A glutamate on one of the target's helices stood out at this site, where the second heavy-chain loop of the starting antibody Fv met it through backbone hydrogen bonds. The target was the large ribosomal subunit protein uL18 from Liberibacter. All structures and effects on binding here are computed estimates, plausible but never measured.

Target sequence: MATKKKVLARRISRIRRHLKSVSRGRLRLSVCRSSKHIYGQIIDDSIGHTLVSASSLNEPLRSSLKTGANIVAATAVGNLLVERAVKVGVKSVYFDRGKHLYCGRIAALADAVRKGGVSF

Starting Fv: VH: QITLKESGPTLVKPTQTLTLTCTVSGFSLAIYYVNWIRQPPGKALEWLGVIGLEGFTVYNAAFMSRLTITKDNSKNQVVLTMNNMDPVDTATYYCARDILFSMWQSFDYWGQGTLVTVSS VL: DIQMTQSPSSLSASVGDRVTITCKASQDISDDLAWYQQKPGKAPKLLIYDASKRHTGVPDRFSGSGYGTDFTFTISSLQPEDIATYFCQQYSNYPSTFGQGTKLEIK

Modelled complex:
């Protein structure tokens, strides 16, 4: 898990370009963070729509979390995202962490999604 | 302080429906998963199922035809319903919380358990 | 379903002894394995998760190791309060499954 993500993190610009070229018909797990919050969404690029999303800024997590800035929050967002994803039939995605550097929160969210049954 | 407590009938007749309530305190059902597990006298633990953050459920295939798990986050309650009880279903029934930083089925806090006897 | 086989089924040891219990999975579960202690009439207590990580508050005499299919749980120096049944749990695949347990007694 961590080694695979570190490789993607070190090669982000080439990986992102390659993923677009081979990702036809596949769904995209998009993750981003701010200093206070973390966000995840699964996007169907073929129709330009977000299928599911979760964040530490929105309910039900906003009122349940002490902060959006830590590993607990990242894991909680990932858990909620994968539950929503599985409910609508998402089985596999490709991971797009954008230009964010590898960090514990990005990895924690991604790990929760994979452990919840979405392959990537 | 994190607690879980099972409540419900301790004696059920064959063919009747069992309903058990797990009342939780000290953590949010919007963040943590709750599982039902049972232990027949002198035998290994058997995982029954898990309810997700927004009500998505996964059931052990051996029980899924007669098993329902529901919850109400505002009441801090998770409810197990098992239809068509049989004497072989005599067991101590537990609810347990997933540890957040592991796979969702490693259980860091358990209720005390309630013995349910199924007999005429 | 993934079968979890523990050895031994029971064990007698003296205070201060090193105790080792093994658990074998019927297929690769990576490190998705936990160890529990259960005293008579009580709920299980989590000791080790992810094969080797001690849960909060667990004494360091308890340890675990393994990856894949073969897992080991060790008590480095047995204490009188360690009398219990110990069992493993896999959580790599649904349904989660448990070993049959090892009953530990003090001589």
């Amino acid at each position: 898990m961590a080694t695979k993500k570190k490789v993607l993190a070190r090669r982000i610009s080439r990986i992102r370009r390659h993923l677009k070229s081979v990702s036809r018909g596949r769904l995209r797990l998009s993750v981003c963070r701010s200093s206070k919050h973390i966000y995840g969404q699964i996007i169907d690029d073929s129709i330009g729509h977000t299928l599911v999303s979760a964040s530490s800024l929105n309910e039900p997590l906003r009122s349940s979390l002490k902060t959006g800035a830590n590993i607990v929050a990242a894991t909680a967002v990932g858990n909620l995202l994968v539950e929503r994803a599985v409910k609508v039939g998402v089985k596999s995605v490709y991971f797009d962490r954008g230009k964010h550097l590898y960090c514990g929160r990005i990895a924690a969210l991604a790990d929760a999604v994979r452990k919840g049954g979405v392959s990537f | 302080q994190i607690t879980l407590k099972e409540s419900g009938p301790t004696l059920v007749k064959p063919t009747q429906t069992l309903t058990l309530t797990c009342t939780v305190s000290g953590f949010s059902l919007a963040i943590y998963y709750v599982n039902w597990i049972r232990q027949p006298p002198g035998k290994a633990l058997e995982w029954l199922g898990v309810i997700g953050l927004e009500g998505f459920t996964v059931y052990n295939a051996a029980f899924m035809s007669r098993l329902t798990i529901t919850k109400d986050n505002s009441k801090n309650q998770v409810v197990l319903t098992m239809n068509n009880m049989d004497p072989v279903d005599t067991a101590t029934y537990y609810c347990a919380r997933d540890i957040l930083f592991s796979m969702w089925q490693s259980f860091d806090y358990w209720g005390q358990g309630t013995l349910v006897t199924v007999s005429s | 379903d993934i079968q979890m086989t523990q050895s031994p089924s029971s064990l007698s040891a003296s205070v201060g002894d090193r105790v080792t219990i093994t658990c074998k999975a019927s297929q690769d579960i990576s490190d998705d394995l936990a160890w529990y202690q259960q005293k008579p009439g009580k709920a299980p207590k989590l000791l080790i998760y992810d094969a080797s990580k001690r849960h909060t508050g667990v004494p360091d005499r308890f340890s675990g190791s393994g990856y894949g299919t073969d897992f080991t749980f060790t008590i480095s120096s047995l204490q009188p309060e360690d009398i219990a049944t110990y069992f493993c749990q896999q959580y790599s695949n649904y349904p989660s499954t448990f070993g049959q347990g090892t009953k530990l007694e003090i001589k």

Numbering runs sequentially along each chain. Binder residues are marked heavy or light, and the rest belong to the target.

In trial 1, heavy L53G was predicted to bind far more weakly than the starting design. This CDR-H2 leucine had rested against target N79 and L80 while its backbone hydrogen-bonded to E83. With glycine, no reliable binding mode emerged, probably because the packing was gone and the loop was more flexible.

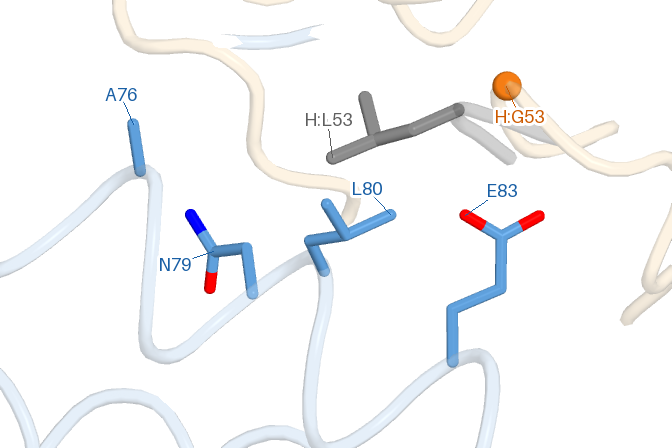
Heavy L53G beside target N79, L80 and E83, with the old side chain gray, the new one orange and target residues blue. Throughout, dashed lines are the polar contacts of just the one model drawn; some don't hold up in repeat predictions, and the text doesn't count them.

Trial 2, heavy W104Q, left predicted binding about the same. The CDR-H3 tryptophan had lain against target G116, whereas glutamine found no lasting partner, and heavy F56 lost its backbone hydrogen bond to E83. Neither contact seemed essential, but the substitution was not kept.

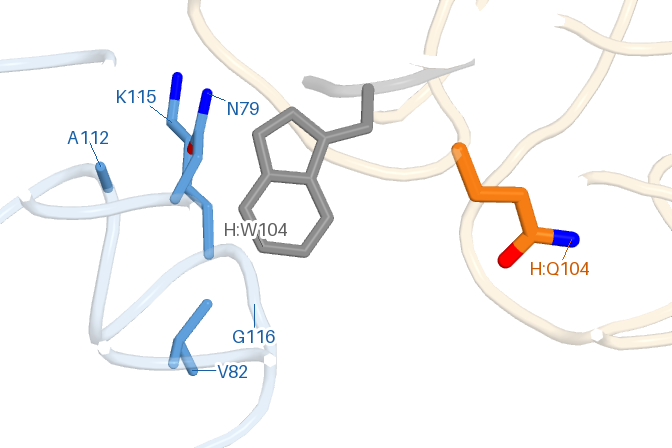
Heavy W104Q with target A112, K115 and G116.

Heavy E54D, in trial 3, was computed to be strongly unfavorable. The CDR-H2 glutamate had formed a salt bridge with target R84, leaned on L80 and bonded to E83 through its backbone. Aspartate kept the charge, yet the complex became uncertain, suggesting that the extra methylene was needed for reach.

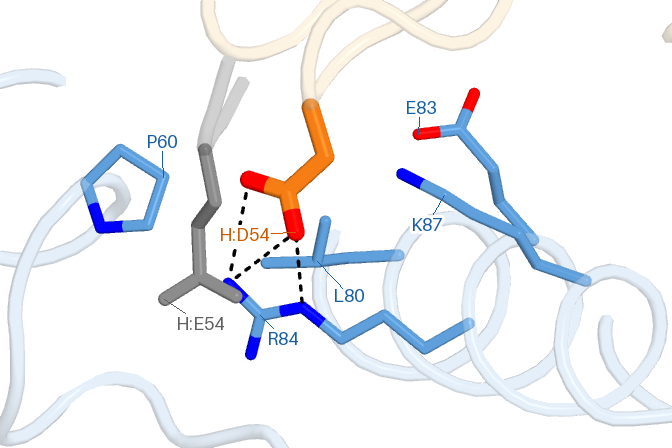
Heavy E54D with target L80, E83 and R84.

Trial 4 made heavy G52Y, which was predicted to bind much more weakly. The glycine had only grazed target E83, and the variant could not be placed with confidence. A ring here probably crowded CDR-H2 or distorted the backbone it presented to the helix.

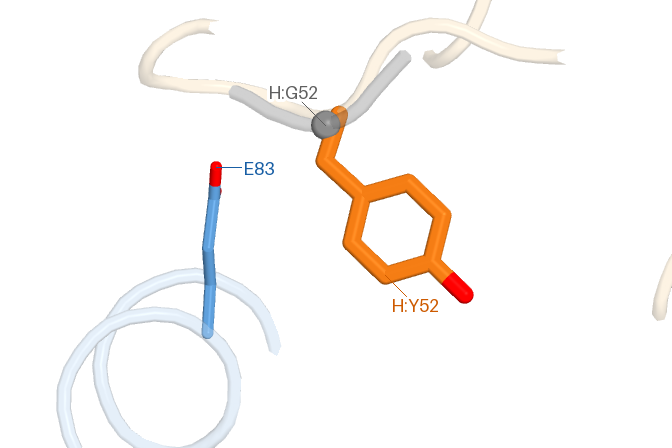
Heavy G52Y with target E83.

In trial 5, heavy L53K was computed to be highly unfavorable. The leucine's fit against target N79 and L80 again gave way to an uncertain complex. Taken with the glycine result, this suggested that the patch needed nonpolar bulk, which a flexible, charged side chain supplied poorly.

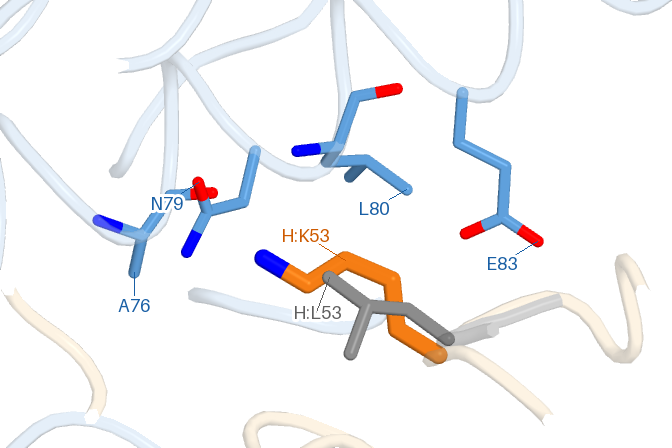
Heavy L53K laid onto the earlier design's pose, with target N79, L80 and E83.

Trial 6, heavy S28N, was predicted to bind more weakly. The CDR-H1 serine had hydrogen-bonded to target S64, which asparagine merely brushed. Heavy A30 also came off P60 and heavy I31 off S64, as though the larger amide had nudged the loop away.

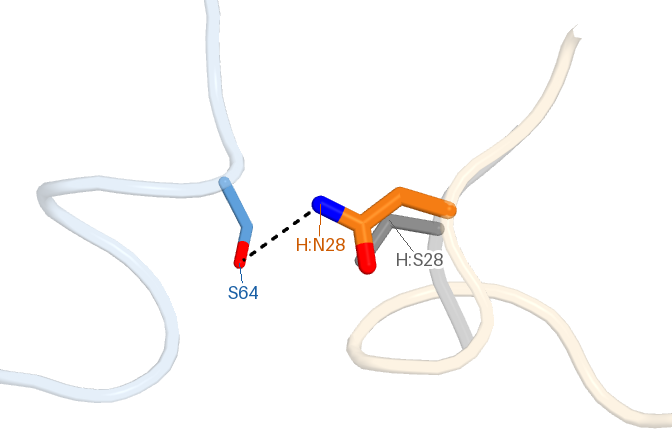
Heavy S28N with target S64.

Heavy I31F followed in trial 7 and was computed to be very unfavorable. Isoleucine had nestled against S64 and L65 in a target loop, but phenylalanine yielded no dependable arrangement. Both are hydrophobic, so size or shape was the likely difficulty.

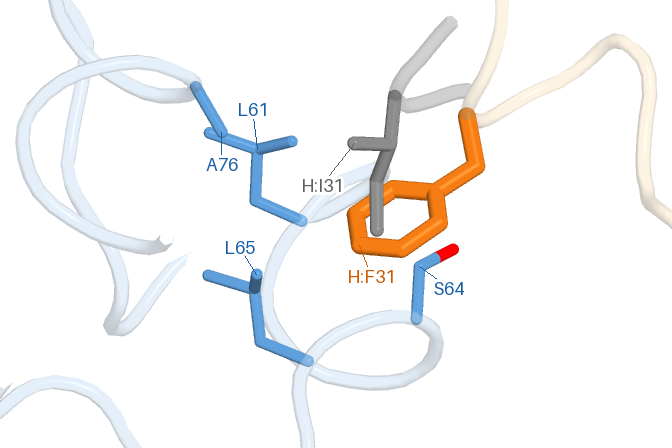
Heavy I31F with target L61, S64 and L65.

Trial 8 combined heavy F101A and heavy M103P, and the pair was predicted to bind far more tightly. In CDR-H3, the phenylalanine had skimmed target I71, V72, T75 and K115, while alanine stayed loosely near I71 and V72. The methionine had hardly reached K115, whereas proline settled against D111 and A112.

Elsewhere, heavy Y33 and heavy L53 closed onto target E83, the tyrosine adding a hydrogen bond. Heavy S28 lost its bond to S64, heavy A30 its packing on P60, and heavy F56 its backbone bond to E83. A less bulky, stiffer loop may have let the Fv reseat, though neither substitution could be credited alone. This became the best design so far.

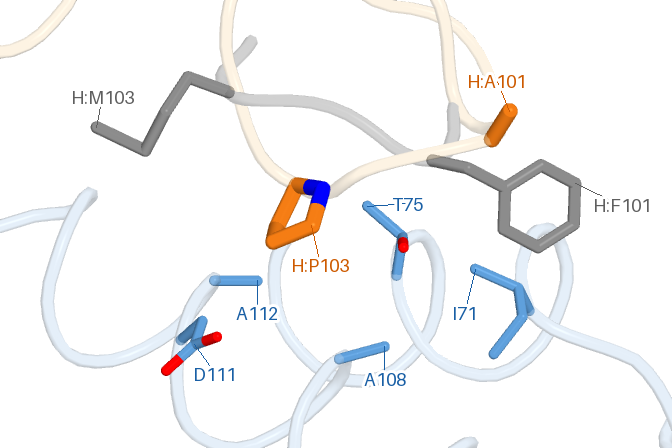
Heavy F101A and M103P with target I71, T75, D111 and A112, the old binder laid onto the new pose.

Trial 9 added heavy S28N and heavy G52P, a combination computed to be strongly unfavorable against that design. The serine and glycine had lightly touched target S64 and E83 respectively, and afterward no convincing complex formed. Proline may have bent CDR-H2 out of shape, but the asparagine had already been unfavorable alone, so the blame could not be divided.

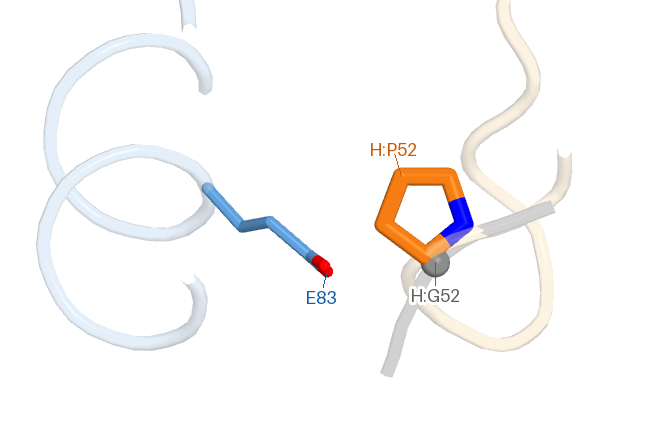
Heavy G52P laid onto the earlier design's pose, with target E83.

In trial 10, heavy Y33V with light Y91P was predicted to bind much more weakly. Valine lost the CDR-H1 tyrosine's packing on target N79 and E83 and its hydrogen bond to E83, while the CDR-L3 proline preserved a backbone bond to K115. CDR-H2 gained backbone bonds to E83 and K87, but heavy L53 no longer packed against E83. The contacts pointed toward the heavy substitution without isolating it.

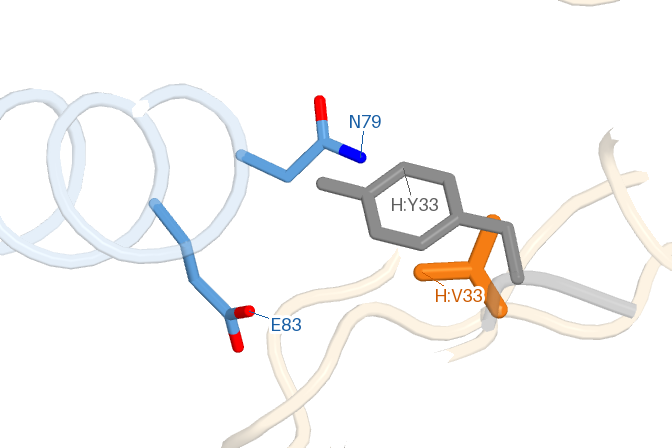
Heavy Y33V with target N79 and E83.

Trial 11, heavy W104F, was computed to be roughly neutral and was not carried forward. Tryptophan had by now covered target D111 and K115, and the smaller ring kept only K115. As with glutamine earlier, the full indole appeared dispensable.

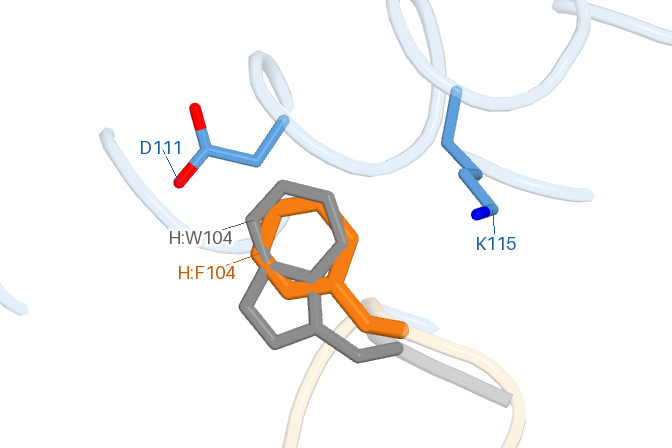
Heavy W104F with target D111 and K115.

Heavy P103H, in trial 12, made little difference to predicted binding. Proline's close fit on target D111 and A112 became glancing contact with D111 and K115, and heavy L100 lost a backbone hydrogen bond to T75. The contacts did not explain why this cost so little. Proline was retained.

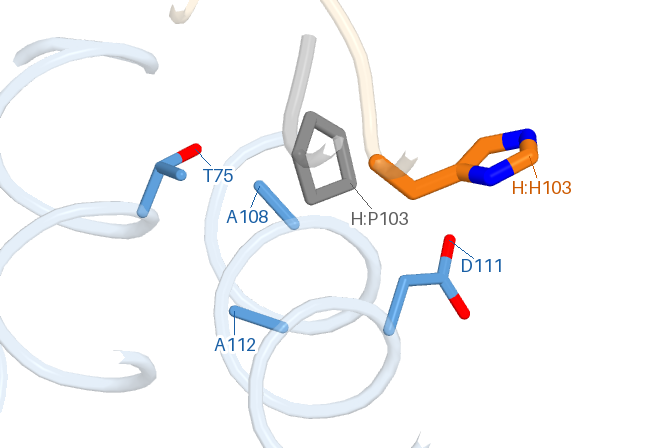
Heavy P103H with target T75, D111 and A112.

Trial 13 made heavy A101G, which was predicted to bind far more weakly. Faint contact with target I71 and V72 shifted to T75, and heavy Y33 and heavy L53 lost the contacts with E83 gained in trial 8. New contacts with S64, V86 and G116 did not compensate. Glycine perhaps loosened CDR-H3 and changed how the whole Fv sat.

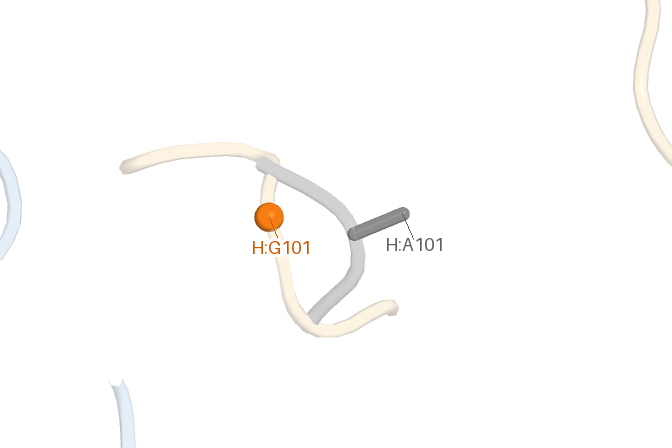
Heavy A101G, the old binder laid onto the new pose, with no target residue near enough to draw.

In trial 14, heavy I99N was computed to be favorable and joined the best design so far. Neither residue at this CDR-H3 position made steady contact with the target, so the interface offered no explanation. An effect on the loop's own conformation was one possibility.

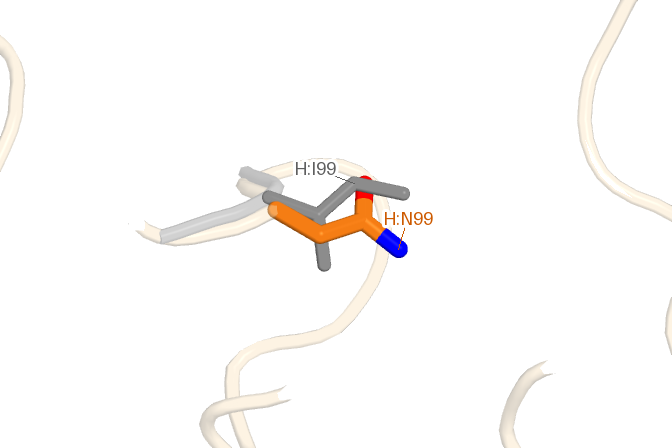
Heavy I99N, the old binder laid onto the new pose, with no target residue close enough to show.

Trial 15, heavy Q105R, was predicted to bind more tightly and was also kept. Glutamine had only brushed target K115, whereas arginine lay along that lysine and hydrogen-bonded to N79. Its length and hydrogen-bond donors apparently let CDR-H3 span the two, despite the nearby positive charge.

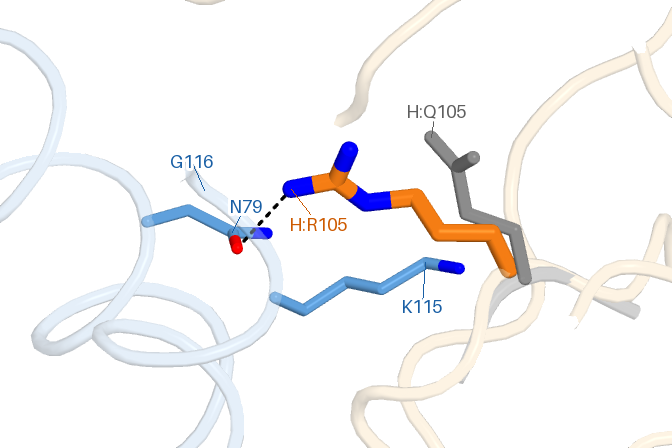
Heavy Q105R with target N79, K115 and G116.

Heavy Y33K, in trial 16, was computed to be unfavorable. Tyrosine had packed against target N79 and E83 and hydrogen-bonded to the latter, while lysine scarcely reached N79 and formed no salt bridge. Heavy G55 and heavy F56 gained backbone bonds to E83, but heavy L53 lost its packing there and light Y91 its bond to K115. Opposite charge seemed a poor replacement for a ring bearing a hydroxyl.

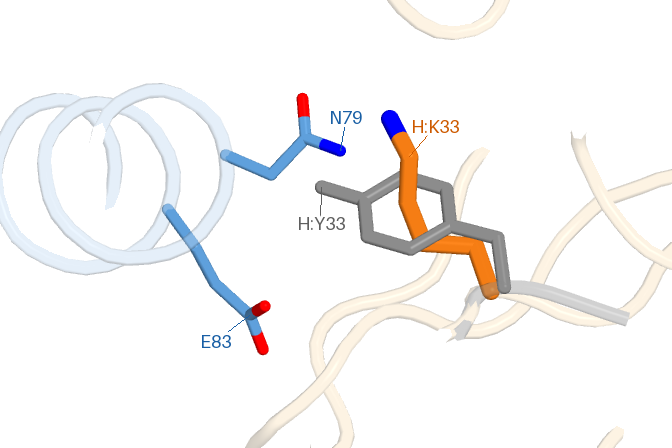
Heavy Y33K with target N79 and E83.

The best design overall came from trial 15 and carried heavy I99N, F101A, M103P and Q105R. It was predicted to bind far more tightly than the start, with a confidently modelled interface.

Final Fv: VH: QITLKESGPTLVKPTQTLTLTCTVSGFSLAIYYVNWIRQPPGKALEWLGVIGLEGFTVYNAAFMSRLTITKDNSKNQVVLTMNNMDPVDTATYYCARDNLASPWRSFDYWGQGTLVTVSS VL: DIQMTQSPSSLSASVGDRVTITCKASQDISDDLAWYQQKPGKAPKLLIYDASKRHTGVPDRFSGSGYGTDFTFTISSLQPEDIATYFCQQYSNYPSTFGQGTKLEIK

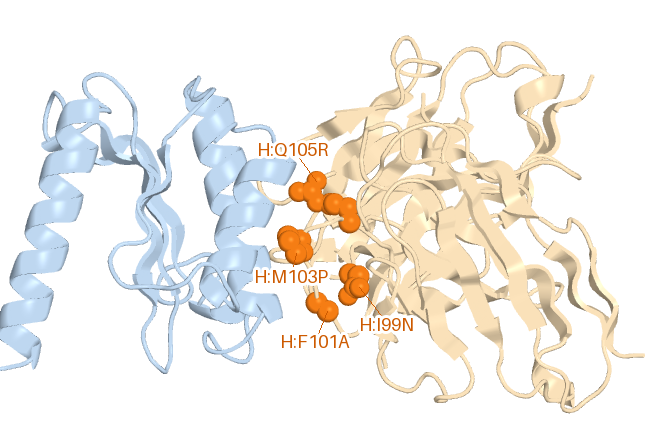
The final complex, with the target pale blue, the binder pale orange and side chains that differ from the start as orange spheres.

The predictions favored a binder that held the target helix bearing N79, L80, E83 and R84, using tyrosine at heavy 33, nonpolar leucine at heavy 53 and the full reach of glutamate at heavy 54, with glycine at heavy 52. At the target loop around S64 and L65, they preferred a small hydroxyl at heavy 28 and a branched aliphatic side chain at heavy 31. In CDR-H3 they favored asparagine at heavy 99, alanine at heavy 101 (introduced alongside proline at heavy 103) and an arginine at heavy 105 reaching N79 and K115, while heavy 103 and 104 tolerated some variation. The changes to avoid, on these predictions, were added bulk at heavy 28, 31 or 52, a shorter acid at heavy 54, lysine at heavy 33 or 53, and glycine at heavy 53 or 101.